Engineer: The target is glutaredoxin 2 from Actinomycetes. Where does the binder sit?

Analyst: Across a helix, a neighbouring strand and the loop joining them. The structures here are models, so every effect on binding is a prediction.

Engineer: Here is the target: MKATLGITLIGRQGCHLCEEAQNILAGVIARFAAENPLIEYVIDDVDVDSDLELRDKYSDEVPVLLINGQQVAFLKFDADRIYSRLGDFAKN

And the starting minibinder: GAPPPAGAFSFGNPAVFLRHADVIASLLRSGELKESQLEPVARQLMRAFVRRAGATPEAERVFEEFIRRLIPYFPRSAAELRAILEEFRRERAR

In silico complex, binder last:
Amino acid sequence: MKATLGITLIGRQGCHLCEEAQNILAGVIARFAAENPLIEYVIDDVDVDSDLELRDKYSDEVPVLLINGQQVAFLKFDADRIYSRLGDFAKN
Amino acid sequence: GAPPPAGAFSFGNPAVFLRHADVIASLLRSGELKESQLEPVARQLMRAFVRRAGATPEAERVFEEFIRRLIPYFPRSAAELRAILEEFRRERAR
């Protein structure tokens, strides 16, 4: 049985925190994938300014990380916490 | 400069995807990732990349660069990494 993790990073071009978040997320995904080889990933990056509803909901919180549609981090990312949350969502 | 490509944060953007190769190389050097784990990680990331970028000639060139960035650090894995690229080429040719 395979689990699929939907990972959505909501950000804005020219945002330093968003660039830092991308680097943190890349490391967490690589570590998680190495230890969980049967997981499939759907990775979506979204420009918060591309949609009025996204701007209304997230504009002041970017970067925002959603896992399977649930917000798990915003502004400053903590690698160990995100890793733990990936594990929670992978367990069904 | 040039304006950023559409979808500057997209995992299908070459610069975003290739940043993952650099991060993987760092993890391999620190010992946080073992060379034996590289092949499944590369496969999972390639599949995620192709979902966003599509199986196009441009995506193939980006994945070639992804592989190229990793080979100098881990020459014993070169055959495994090249095998992944050949699978991508066969799927694209259909």

What about swapping binder residues F9R and L45H?

Analyst: Loop residue Phe9 rests against target Gly11, Arg12, Gln13 and Asp45; Leu45 grazes target Ile29. The variant ranks better and becomes the current lead. Arg9 and binder Phe11 form backbone hydrogen bonds with target Asp45 and Ile43 respectively, and His45 bonds to target Tyr41. Pairing with the strand may help, but neither swap is isolated.

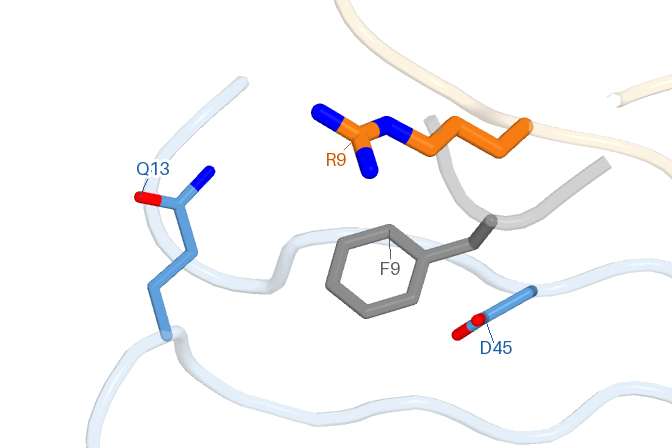
F9R near target Gln13 and Asp45, with the old side chain gray, the new one orange and target residues blue. These views use one predicted model apiece and draw its polar contacts as dashes; a bond that most other predictions lack is treated as absent in the text.

Engineer: L27T, A48F and R51Q?

Analyst: Leu27 touches target Gly27, and Ala48 target Tyr41. Arg51 salt-bridges target Glu40, bonds to Tyr41's backbone and touches Val42. Predicted binding is far worse, with no reliable placement. Lost charge pairing or crowding by phenylalanine could be responsible.

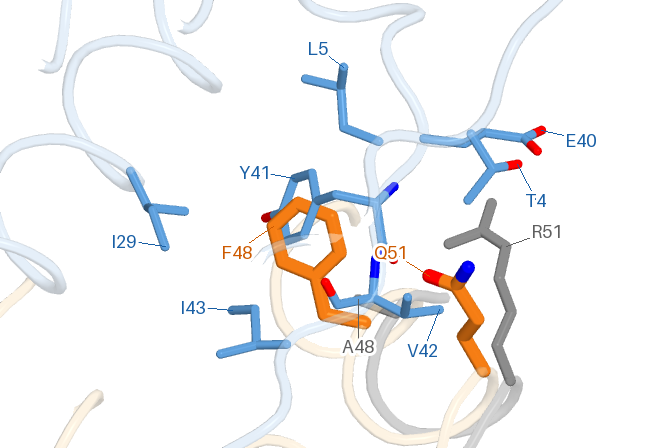
R51Q and A48F near target Glu40, Tyr41 and Val42.

Engineer: G7R with A48K?

Analyst: Gly7 skims target Asp47 and Ser50, while Ala48 meets target Tyr41. This ranks far worse, and the binder's position becomes uncertain. A long, charged lysine may not fit where alanine does.

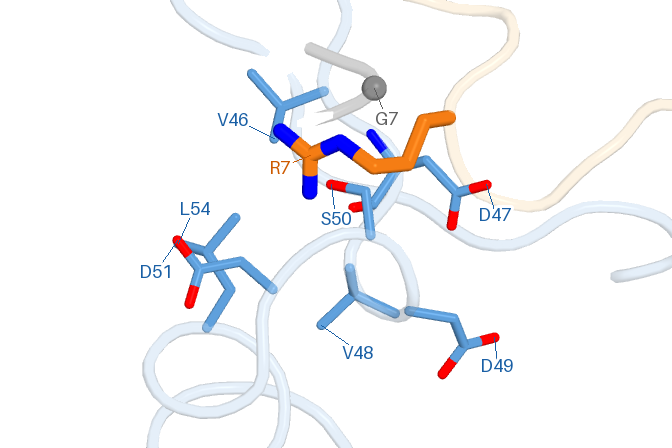
G7R near target Asp47 and Ser50.

Engineer: F11Y and A48R?

Analyst: Phe11 lies against target Ile43 and pairs with its backbone; Ala48 adjoins target Tyr41. The modelled interface deteriorates sharply, leaving no trustworthy pose. Both swaps plausibly put polar groups into nonpolar contacts.

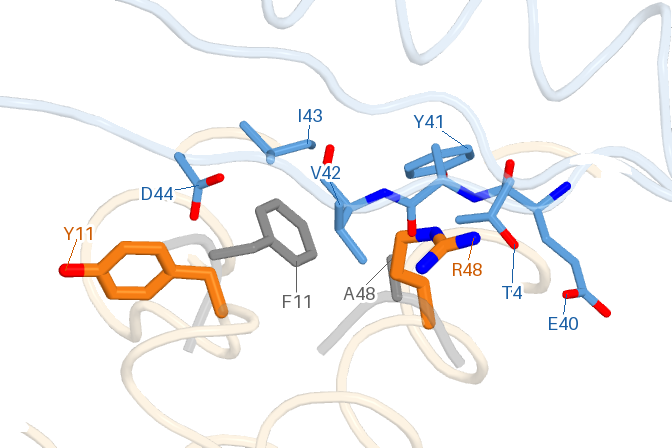
A48R and F11Y near target Tyr41 and Ile43.

Engineer: A8S, S30R and E80A?

Analyst: Ala8 brushes target Asp45 and Val46; the others make no lasting contact. The variant is predicted to bind better and becomes the current lead. Binder Arg47 gains a salt bridge to target Glu40 and His45 loses its bond, but the swapped residues gain nothing, so the cause is unclear.

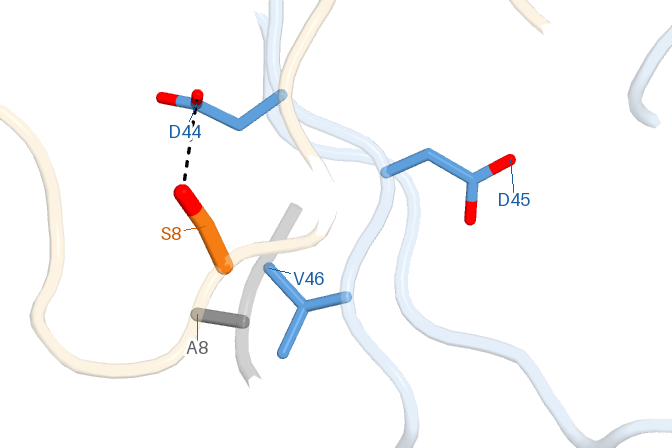
A8S beside target Asp45 and Val46.

Engineer: F11Y with A48G?

Analyst: Again, these residues meet target Ile43 and Tyr41, respectively. The result ranks far worse. Tyr11 still touches Ile43 but loses the backbone bond, and Gly48 scarcely reaches Tyr41. Glycine may also loosen the binder's second helix.

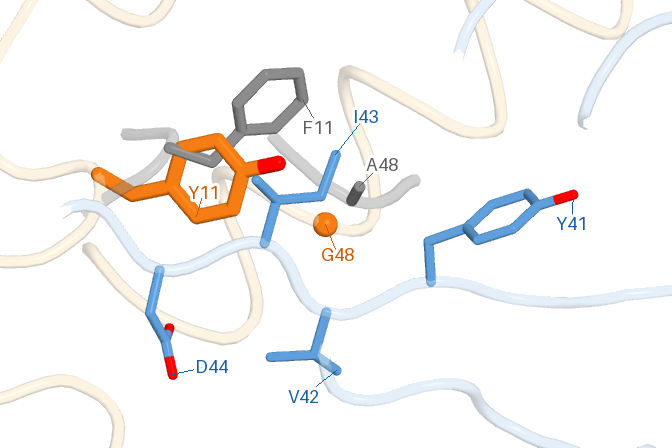
F11Y and A48G near target Tyr41 and Ile43.

Engineer: V23I and P40A?

Analyst: Val23 contacts target Ala26, and Pro40 grazes target Pro37. The ranking is essentially unchanged, so the current lead stays. Ile23 additionally reaches target Asn23, while Ala40 loses contact. There seems to be room for isoleucine, without evident benefit.

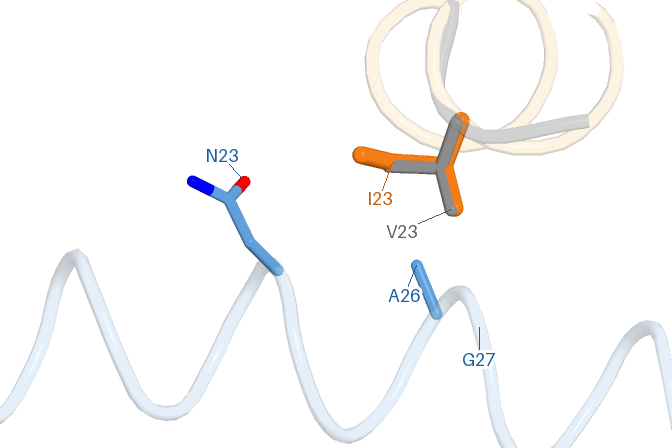
V23I near target Asn23 and Ala26.

Engineer: P5D and A48M?

Analyst: Pro5 has no stable contact; Ala48 sits against target Tyr41. The modelled interface deteriorates. Met48 adds target Ile43, but binder Arg47 loses its salt bridge and Gln44 its bond to target Ile39. Extra bulk may displace these neighbours.

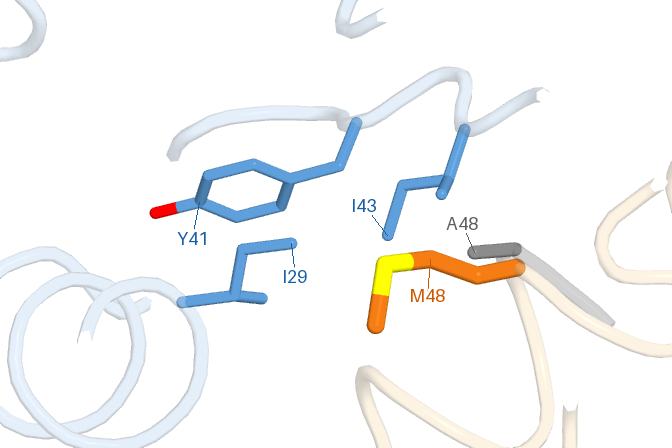
A48M near target Tyr41 and Ile43.

Engineer: S10A, R19W and Q44M?

Analyst: Ser10 skims the target strand. Arg19 salt-bridges target Glu19 and bonds to Gln22 and Asn23. Gln44 touches target Ala33 and Pro37 and bonds to the backbones of Asn36 and Ile39. This is predicted to bind worse. Ala10 touches Asp45 and Trp19 keeps the Asn23 bond, but the salt bridge, Gln44's bonds and the strand pairing disappear. Nonpolar contact apparently cannot compensate.

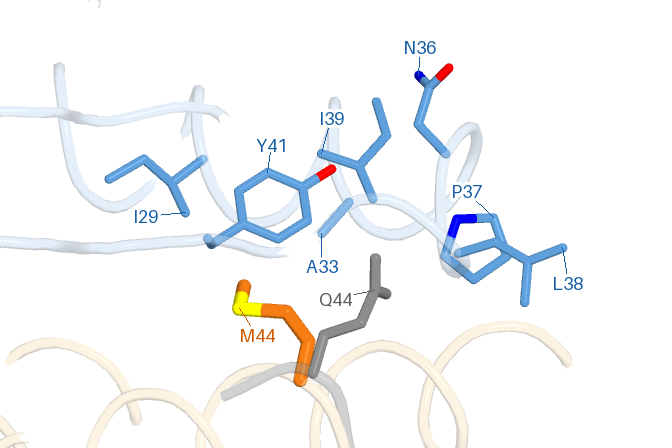
Q44M near target Ala33, Asn36, Ile39 and Tyr41.

Engineer: H20V and R52H?

Analyst: His20 rests on target Ala26, and Arg52 salt-bridges target Asp44. The variant ranks far worse. The binder shifts and loses its strand pairing, although Val20 adds target Ile29 and His52 hydrogen-bonds to Asp44. Shorter, mostly neutral histidine may be a weaker anchor.

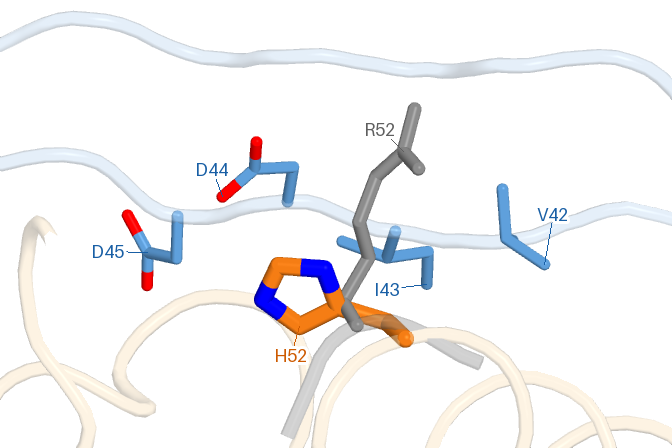
R52H near target Asp44.

Engineer: P4Y and E64R?

Analyst: Neither Pro4, in a loop, nor Glu64, in the third helix, holds onto the target. The modelled interface improves, making this the current lead. The new residues also stay clear. Binder Arg51 regains contact with target Val42, but that hardly explains the gain.

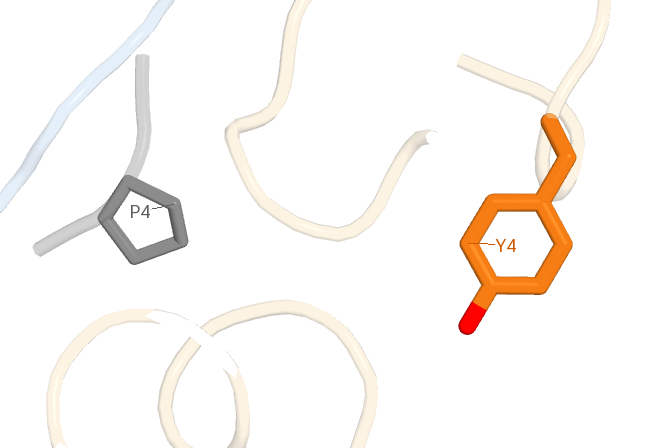
P4Y, with no target residue close enough to draw.

Engineer: A6G, V41A and R52E?

Analyst: Ala6 has no steady partner, Val41 covers target Ala33 and Ala34, and Arg52 pairs with target Asp44. Predicted binding is far worse, without a dependable pose. Glutamate likely repels Asp44, and alanine would cover less of the helix.

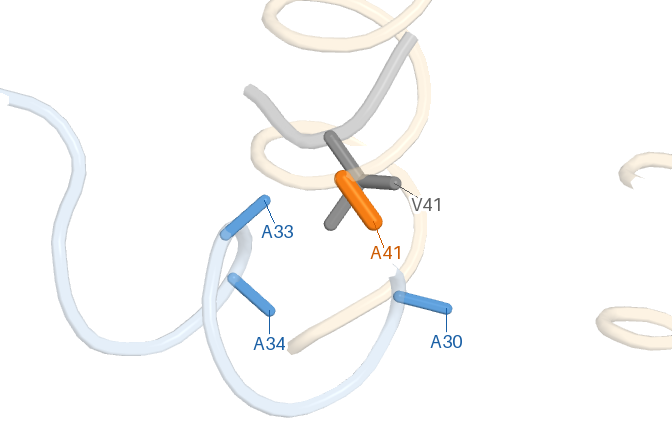
V41A near target Ala33 and Ala34.

Engineer: A6L, R9L and F11W?

Analyst: Ala6 is free, Arg9 now only brushes target Asp44 through Val46, and Phe11 pairs with target Ile43. This ranks far worse. The pose shifts: Leu6 and Trp11 make backbone bonds to target Asp45, and Leu9 moves to target Cys18, Glu19 and Gln22. The greasier loop seems to settle into a less favorable arrangement.

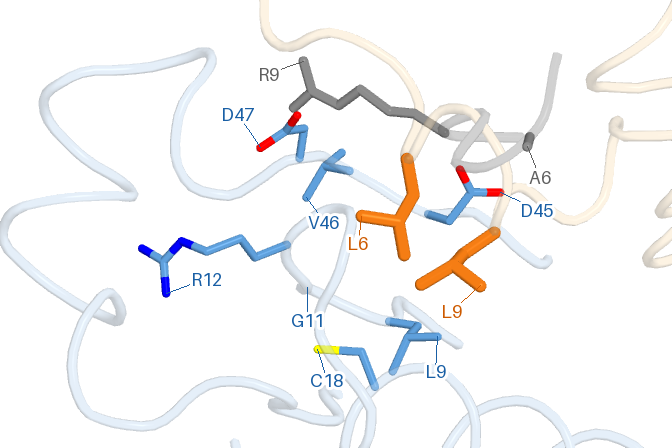
A6L and R9L near target Arg12, Cys18 and Asp45.

Engineer: R9A, E32L and Q44I?

Analyst: Arg9 skims the target strand, Glu32 grazes target Arg31, and Gln44 bonds to the target loop. The modelled interface deteriorates greatly. The binder moves, Ala9 reaches target Cys18 and Gln22, Leu32 makes no steady contact, and Ile44 keeps only target Tyr41. Losing glutamine's amide may release the helix.

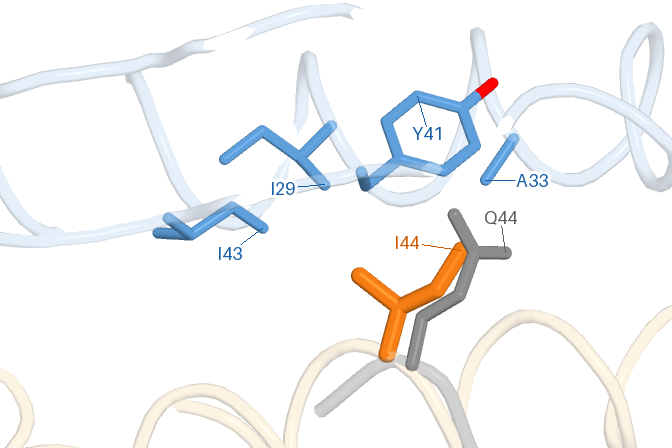
Q44I near target Ala33 and Tyr41.

Engineer: V41S, Q44E and R51E?

Analyst: Val41 covers the target's alanines, Gln44 bonds to its loop, and Arg51 pairs with its Glu40. The variant is predicted to bind far worse, with no credible placement. Serine offers less nonpolar surface, Glu44 cannot donate side-chain hydrogen bonds, and Glu51 probably repels target Glu40.

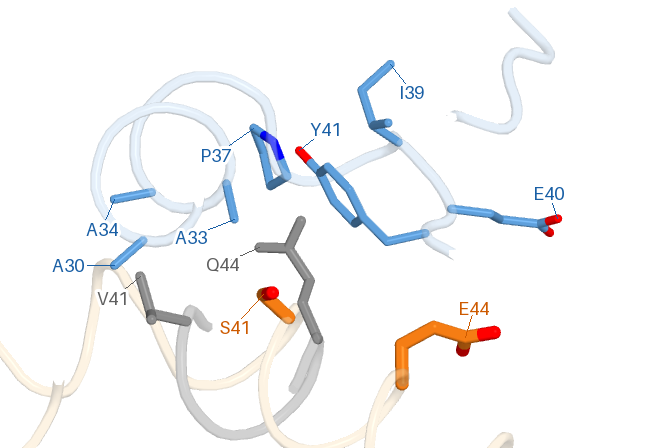
Q44E and V41S near target Ala33, Ala34 and Ile39.

Engineer: R9K and V23P?

Analyst: Arg9 lightly touches the target strand, and Val23 meets target Ala26. This ranks worse. Lys9 makes a backbone bond with target Asp45 and Pro23 retains Ala26, but binder Arg19 loses its bond to target Asn23. Proline may distort the first helix.

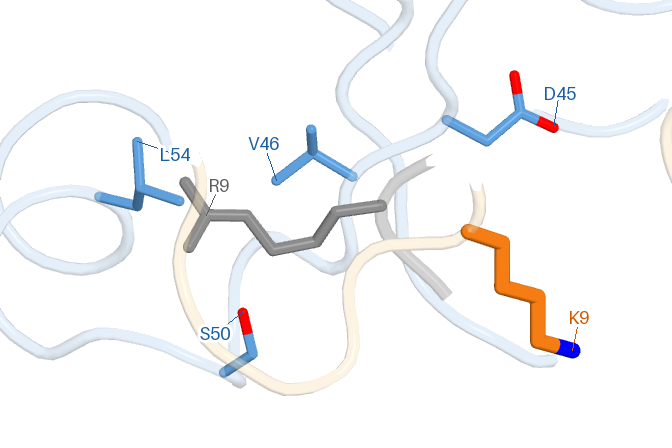
R9K near target Asp45 and Val46.

Engineer: L33W and Q44L?

Analyst: Leu33 grazes target Ala30 and Ala34, while Gln44 bonds to target Asn36 and Ile39. Predicted binding is far worse, and no pose is convincing. Leucine cannot make those bonds, and tryptophan may crowd the target helix.

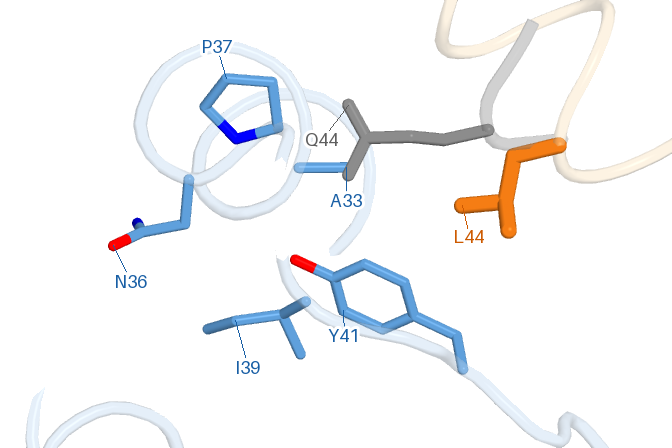
Q44L near target Asn36, Pro37 and Ile39.

Engineer: Which design comes out best?

Analyst: The one carrying P4Y, A8S, F9R, S30R, L45H, E64R and E80A. It ranks far better than the start, with a confidently modelled interface. Its sequence is: GAPYPAGSRSFGNPAVFLRHADVIASLLRRGELKESQLEPVARQHMRAFVRRAGATPEAERVFREFIRRLIPYFPRSAAALRAILEEFRRERAR

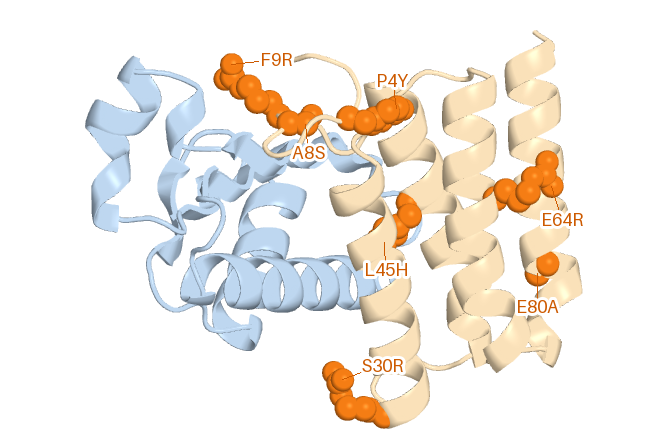
The whole complex, with the target pale blue, the binder pale orange and side chains changed from the start as orange spheres.

Engineer: What does this target want from a binder?

Analyst: The predictions favor Phe11 against the target strand, backbone-paired with Ile43, and Arg51 and Arg52 facing that strand's Glu40 and Asp44. Binder Gln44 supplies an amide for the target loop's backbone, and position 48 seems to need alanine's small methyl beside target Tyr41. Along the target helix, binder Arg19 and Gln37 supply hydrogen bonds, while His20, Val23, Leu27 and Val41 cover a shallow, alanine-rich surface.

Avoid acids at binder positions 51 and 52, nonpolar or acidic residues at 44, bulk or glycine at 48, larger rings at 11, shrinking 41, and proline at 23. These swaps all come in combinations, so each individual preference remains an inference.